The target is the tRNA-binding domain of the phenylalanine--tRNA ligase beta subunit from Prochlorococcus marinus.

Target sequence: SKNVNGVVLGKVLSVLKHDGSDKLSICQVDIGTSKNLQIICGARNIKPNVYVYVATVGAKLNAVDLTIKRSEIRGVMSEGMICSLQELGLEDSSEGIEIIDEDLALKHELGTPVS

Starting minibinder: MSKEELEKIIFKEGYLDLKILKDIEKANLSPKEKVEILEKVIEKGHGVFLSPEDKEFFYKLAKKEKEKYKKEQQ

Here is the predicted structure of the unmutated complex.
């Protein structure tokens, strides 16, 4: 879609609580490359072993006028963003990240661009 | 709160949540100044740390203040 660039299919491998924050999770995310991404996520519905849309560093999310950058908060690095449907331009609002139906996700390889 | 106090909390101390977003909204700052803070949040990638509900507030606040700023320039 013209509303997104740099968003790929990923799988959340683990979710750990961010020390010093009651709302943030540190996620290890497989996007089909040799090294997993570490991504900080504030969504209440984040959980391990789910398939998600991952905006990698450099991704452009035109629906919300956002370019994803590598960021650091209180000593923990984040290498992307796990996306909601609002951020993908598919809904006007969202209550959480989009967890992709497993049957649909398995039709594609991890790292497959979303468009 | 002053612009400098808000920026210290957000960018030096690394905190961003709904309370801080509401502090930006209520601050005695011009629309231009508020836009500068909100755009820096985007440029630094700090918005990824917000819950989806708080991101919705953030996106709406940014749009509102950008519109106010544009009207001041017309």
């Amino acid at each position: 879609s013209k509303n997104v660039n740099g968003v790929v299919l990923g799988k959340v491998l683990s979710v750990l609580k961010h020390d010093g924050s009651d709302k943030l999770s540190i996620c290890q995310v497989d996007i089909g490359t040799s090294k997993n991404l570490q991504i900080i996520c504030g969504a209440r519905n984040i959980k391990p072993n789910v398939y998600v849309y991952v905006a990698t560093v450099g991704a452009k999310l035109n629906a919300v006028d956002l370019t994803i950058k590598r960021s650091e908060i209180r000593g923990v690095m984040s290498e992307g963003m796990i996306c909601s449907l609002q951020e993908l331009g598919l809904e006007d609002s969202s209550e959480g990240i989009e967890i992709i139906d497993e049957d649909l996700a398995l039709k594609h390889e991890l790292g497959t661009p979303v468009s | 709160m002053s612009k400098e106090e808000l920026e210290k909390i957000i960018f030096k101390e690394g905190y961003l949540d709904l309370k801080i977003l509401k502090d930006i909204e209520k601050a005695n700052l011009s629309p231009k100044e508020k836009v500068e803070i909100l755009e820096k949040v985007i440029e630094k990638g700090h918005g990824v740390f917000l819950s989806p509900e708080d991101k919705e507030f953030f996106y709406k606040l940014a749009k509102k203040e950008k519109e106010k700023y544009k009207k001041e320039q017309q």

All structures and binding outcomes here are computed predictions, untested by experiment.

## Mutant 1: position 49

The starting binder, the first parent, has no reliably modelled contacts. Does mutating its loop residue phenylalanine 49 to leucine tighten or loosen binding?

Prediction: Neither; it binds about as well. Its placement on the target remains uncertain, and the parent stays.

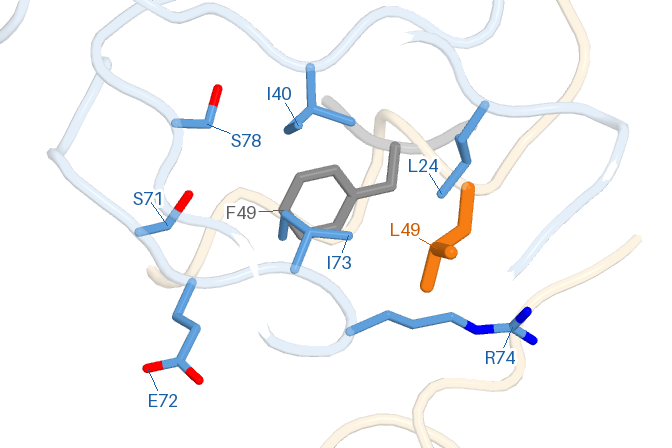
Phenylalanine 49 to leucine, with the old side chain gray, the new one orange and target residues, including Leu24, Ile73 and Arg74, blue. The close-ups each come from a single predicted structure, whose polar contacts are dashed; the text goes by what most predictions agree on, which may be fewer bonds.

## Mutant 2: positions 13 and 53

Do glutamate 13 to glycine in helix 1 and glutamate 53 to methionine in helix 4 make a better binder than the parent?

Prediction: No, a poorer one. Neither design docks convincingly, so contacts cannot explain the decline.

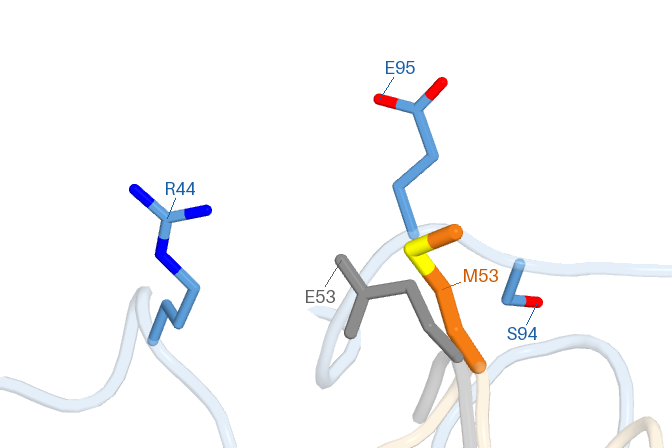
Glutamate 53 to methionine, with target Arg44, Ser94 and Glu95.

## Mutant 3: positions 49 and 56

Which binds more tightly, the parent or a mutant with phenylalanine 49 to serine in the loop and glutamate 56 to asparagine in helix 4?

Prediction: They look equivalent. There is still no dependable binding mode, and the parent is kept.

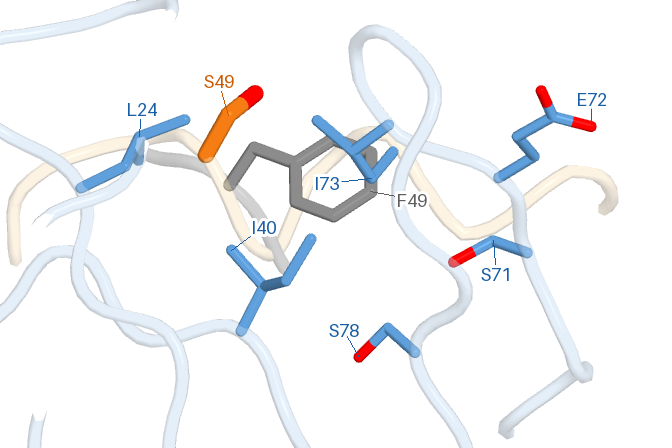
Phenylalanine 49 to serine, with target Leu24, Ile40 and Ile73.

## Mutant 4: positions 45 and 46

Do the loop mutations glycine 45 to lysine and histidine 46 to tyrosine make the parent bind more tightly or more loosely?

Prediction: More loosely. The modelled complexes are too uncertain to say why.

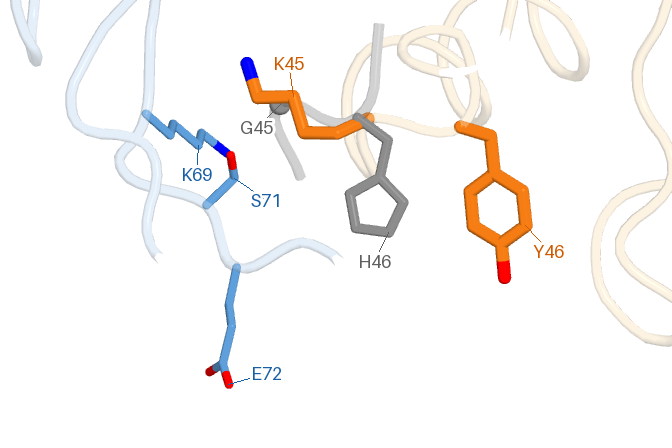
Glycine 45 to lysine and histidine 46 to tyrosine, with target Lys69, Ser71 and Glu72.

## Mutant 5: position 55

Does lysine 55 to arginine, in helix 4, make a better binder than the parent?

Prediction: Yes, a far better one, which becomes the parent. Arg55 lies against target Met81, hydrogen-bonds to the backbone of target Ile82 and forms a salt bridge with target Glu87. The charge is unchanged, so the gain probably comes from arginine's broad, flat guanidinium group, which can engage several partners at once.

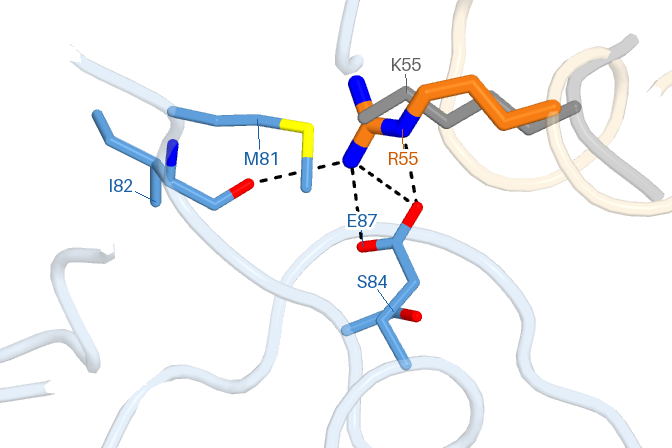
Lysine 55 to arginine, with target Met81, Ile82 and Glu87.

## Mutant 6: positions 53 and 62

In binder helix 4, Glu53 rests against target Glu95 and hydrogen-bonds to the backbone of target Gly96, while Ala62 has no lasting contact. Which binds more tightly, the parent or glutamate 53 to lysine plus alanine 62 to arginine?

Prediction: The mutant, and both mutations carry forward. Lys53 hydrogen-bonds to target Ser93 and forms a salt bridge with target Glu95. Arg62 pairs with target Asp65 and hydrogen-bonds to its backbone, while binder Glu56 gains contacts with target Gln86 and Ser94. Matching acidic patches with positive charges likely helps, though neither mutation is tested alone.

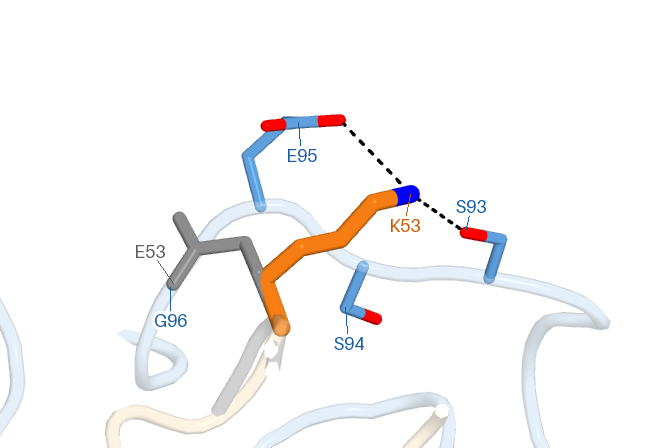
Glutamate 53 to lysine, with target Ser93, Glu95 and Gly96.

## Mutant 7: position 45

In the binder loop, the backbone of Gly45 hydrogen-bonds to target Ser71. Does glycine 45 to alanine tighten or loosen binding?

Prediction: It loosens binding. Ala45 meets target Lys69 and Ser71, but the hydrogen bond disappears, and binder Val48 and Phe49 lose their packing against target Ile40 and Arg74, respectively. Even a methyl group may distort this loop.

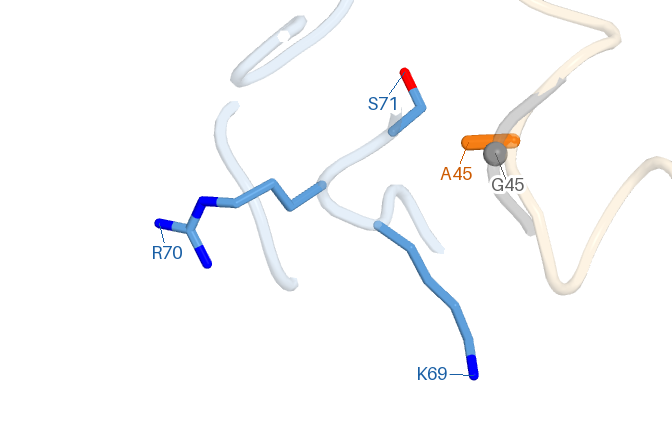
Glycine 45 to alanine, with target Lys69, Arg70 and Ser71.

## Mutant 8: position 51

Binder loop residue Ser51 only grazes target Gly42 and Ala43. Does serine 51 to valine improve on the parent?

Prediction: No, it binds far more poorly. Val51 brushes the same residues and target Arg44, while binder Tyr15 and Phe49 come away from target Arg74. Serine may cap the start of helix 4, which valine cannot do.

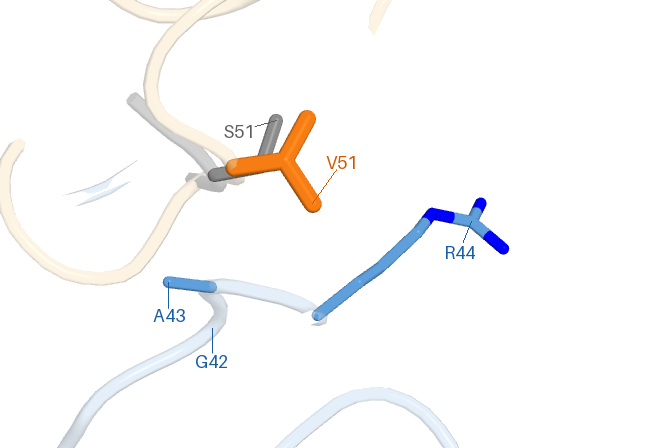
Serine 51 to valine, with target Gly42, Ala43 and Arg44.

## Mutant 9: position 45

Which binds more tightly, the parent, with Gly45 hydrogen-bonded to target Ser71, or the glycine 45 to threonine mutant?

Prediction: The parent, by a wide margin. Thr45 leans on target Ile73, but the hydrogen bond is gone and binder Phe49 loses target Arg74. A branched side chain probably resists the backbone shape that glycine allows.

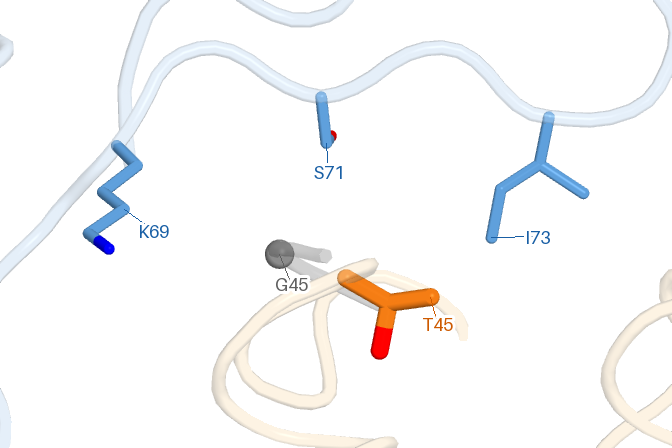
Glycine 45 to threonine, with target Lys69, Ser71 and Ile73.

## Mutant 10: positions 49 and 52

Binder Phe49 nestles against target Leu24, Ile73 and Arg74, and Pro52 in helix 4 against target Ala43, Gly96 and Ile97. With phenylalanine 49 to leucine and proline 52 to methionine, is binding tighter or looser?

Prediction: Much looser. Leu49 keeps only target Ile73, and Met52 shifts to target Ser84, Glu95 and Gly96. Binder Gly45, Lys53 and Arg55 also lose contacts. Losing proline's compact ring may unseat the helix, but either mutation could contribute.

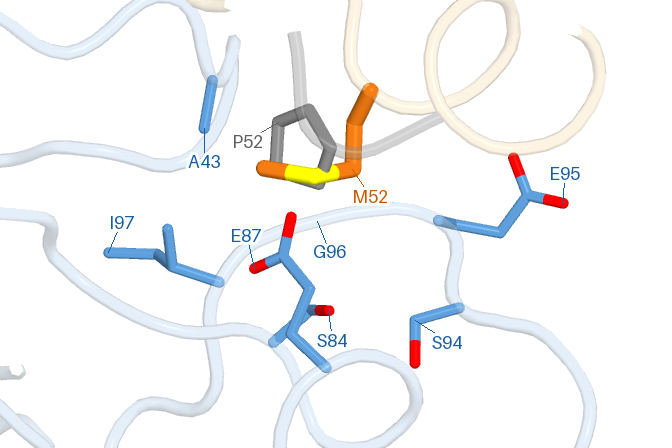
Proline 52 to methionine, with target Ser84, Glu95 and Gly96.

## Mutant 11: positions 48 and 56

Binder loop residue Val48 touches target Ile40. Binder Glu56 lies against target Gln86 and Ser93, hydrogen-bonding to Ser93 and the Ser94 backbone. Do valine 48 to leucine and glutamate 56 to glutamine make a better binder?

Prediction: No, a poorer one. Leu48 moves to target Ile68 and Met81, and Gln56 and binder Lys53 both lack hydrogen bonds to target Ser93. Extra bulk in the loop, a thinner polar network or both may be responsible.

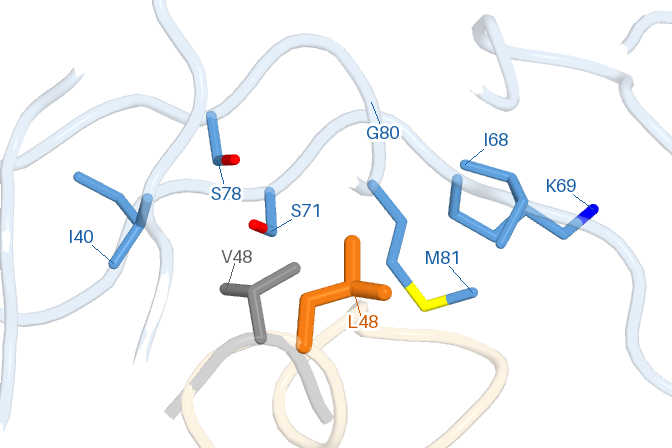
Valine 48 to leucine, with target Ile40, Ile68 and Met81.

## Mutant 12: position 45

Glycine 45 to glutamate places an acid where the binder backbone bonds to target Ser71. Which holds more tightly, mutant or parent?

Prediction: The parent, by far. Glu45 loses the bond and merely skims target Ser71 and Ile73. Binder Tyr15 and Val48 lose target Arg74 and Ile40, respectively. As with alanine and threonine, the loop seems to need glycine's small size or flexibility.

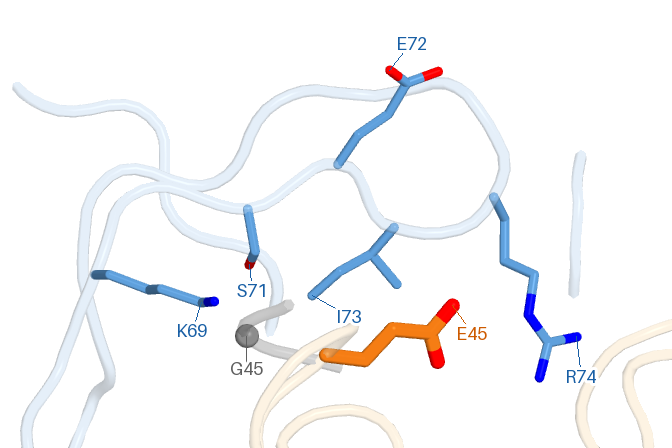
Glycine 45 to glutamate, with target Ser71, Glu72 and Ile73.

## Mutant 13: positions 48 and 50

In the binder loop, Val48 contacts target Ile40 and Leu50 scarcely reaches target Gly42. Do valine 48 to methionine and leucine 50 to glutamate tighten or loosen binding?

Prediction: They loosen it greatly. Met48 meets target Met81, and Glu50 forms salt bridges with target Lys23 and Arg74. Binder Tyr15 gains a hydrogen bond to that arginine, but binder Gly14 and Phe49 lose hold of it, and Phe49 also leaves target Leu24. The new contacts apparently fail to repay the disruption.

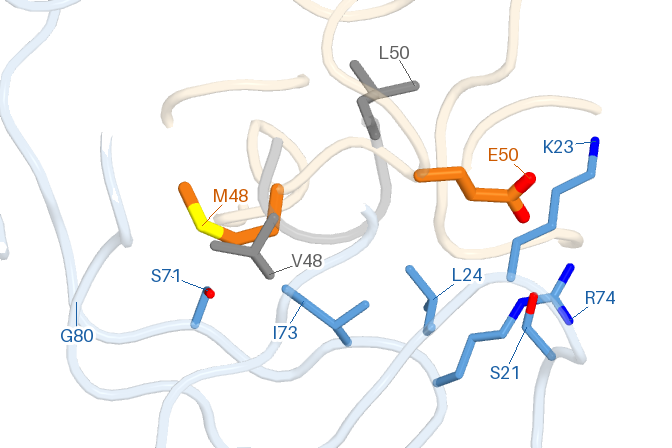
Valine 48 to methionine and leucine 50 to glutamate, with target Lys23, Leu24 and Arg74.

## Mutant 14: position 59

Tyr59 in binder helix 4 sits against target Val64, Leu66 and Glu87, hydrogen-bonding to the last. Is the tyrosine 59 to isoleucine mutant a better binder?

Prediction: No, it is poorer. Ile59 keeps the hydrophobic partners but loses target Glu87, suggesting that tyrosine's reach and hydroxyl matter.

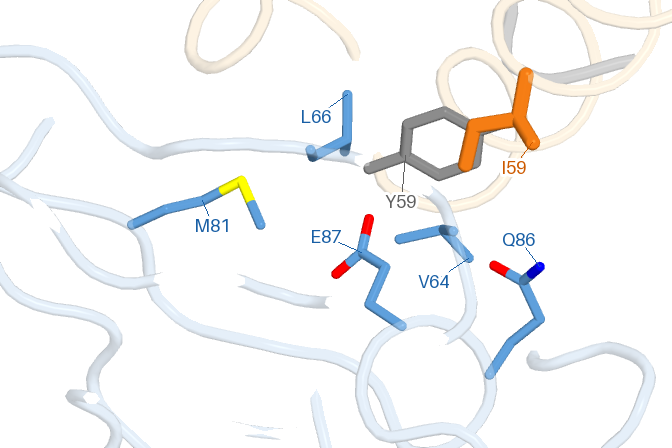
Tyrosine 59 to isoleucine, with target Val64, Leu66 and Glu87.

## Mutant 15: positions 42 and 52

Binder Ile42 in helix 3 touches target Leu66, and binder Pro52 touches target Ala43, Gly96 and Ile97. Which binds more tightly, the parent or isoleucine 42 to asparagine plus proline 52 to phenylalanine?

Prediction: The parent, by a long way. Asn42 makes only glancing contact around target Leu66. Phe52 spreads onto target Ser84, Ser94 and Glu95, but binder Phe49 loses all its packing. Lost hydrophobic contact at 42 and crowding at 52 are both plausible causes.

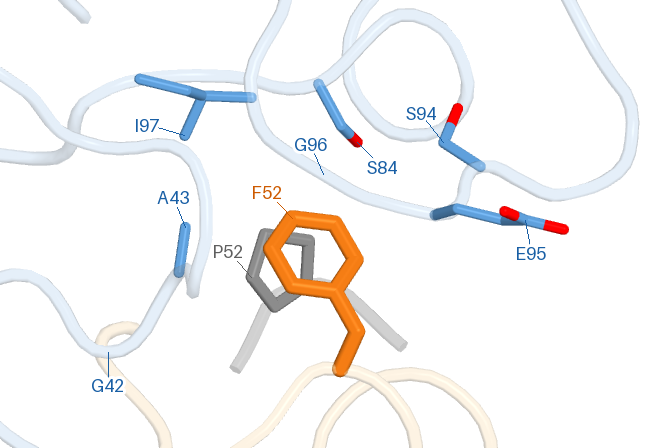
Proline 52 to phenylalanine, with target Ala43, Ser84, Gly96 and Ile97.

## Mutant 16: position 56

Binder Glu56 contacts target Gln86, Ser93 and Ser94. Does glutamate 56 to lysine make binding tighter or looser?

Prediction: Looser. Lys56 touches target Ser93 and bonds through its backbone to target Gln86, but lacks glutamate's hydrogen bonds. Binder Lys53 also loses its salt bridge to target Glu95. The charge reversal seems to disrupt more than the new backbone bonds restore.

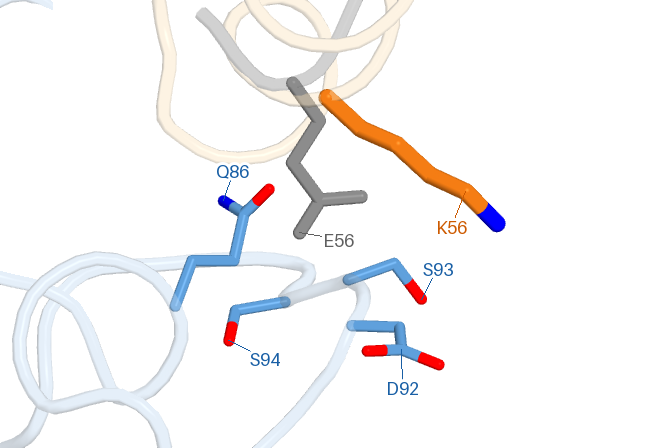
Glutamate 56 to lysine, with target Gln86, Ser93 and Ser94.

## Mutant 17: position 49

Binder Phe49 rests on target Leu24, Ile73 and Arg74. Does phenylalanine 49 to glutamine make a better binder?

Prediction: Yes, and the mutation is kept. Gln49 still lies against target Leu24 and Ile73 and now hydrogen-bonds to target Arg74. The backbones of binder Val48 and target Gly42 also form a hydrogen bond. Glutamine's methylenes and amide probably suit this partly hydrophobic, partly charged patch.

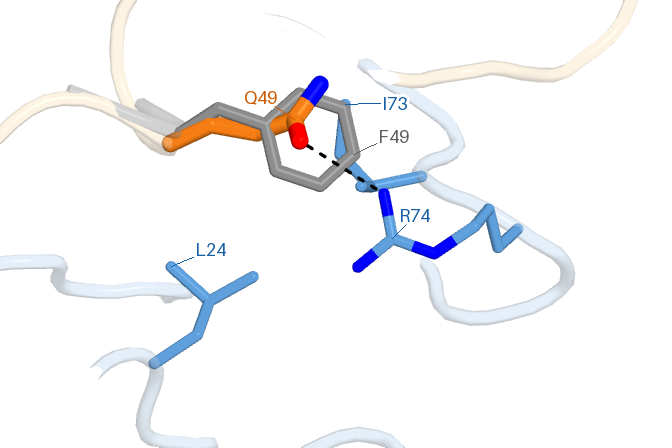
Phenylalanine 49 to glutamine, with target Leu24, Ile73 and Arg74.

## What the predictions favor

Mutant 17 is the best design overall, predicted to bind far better than the start. It carries phenylalanine 49 to glutamine, glutamate 53 to lysine, lysine 55 to arginine and alanine 62 to arginine.

Final sequence: MSKEELEKIIFKEGYLDLKILKDIEKANLSPKEKVEILEKVIEKGHGVQLSPKDREFFYKLRKKEKEKYKKEQQ

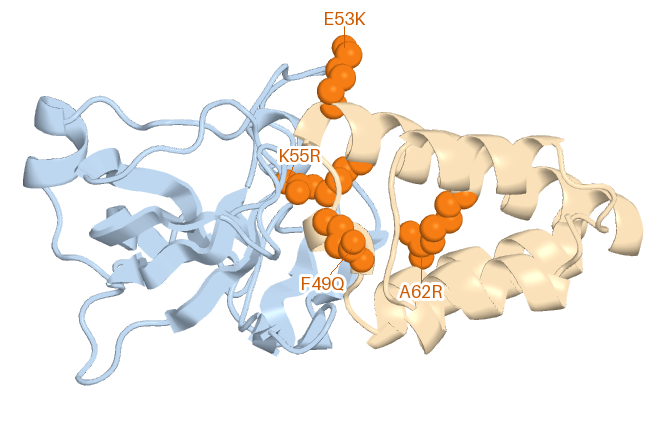
The final complex, with the target pale blue, the binder pale orange and side chains that differ from the start as orange spheres.

Along binder helix 4, the predictions favor positive side chains facing target acids: above all Arg55 at Glu87, with Lys53 at Glu95 and Arg62 and Lys66 at Asp65. Between them, binder position 56 does better as a hydrogen-bonding glutamate than as lysine, and Tyr59 supplies both a ring and a hydroxyl.

In the binder loop, they favor glycine at 45, a small polar serine at 51 and, once the helix is anchored, a glutamine at 49 that both packs and hydrogen-bonds. Binder Gly14 and Tyr15 help hold target Arg74, and binder His46 covers target Ile73. The binder's nonpolar Ile42, Val48 and Pro52 look worth keeping, although each is changed only alongside another mutation.

The predictions argue against adding a side chain at 45, against valine at 51 and, more tentatively, against extra bulk at 48 or 52 or new salt bridges that come at the expense of the loop's fit.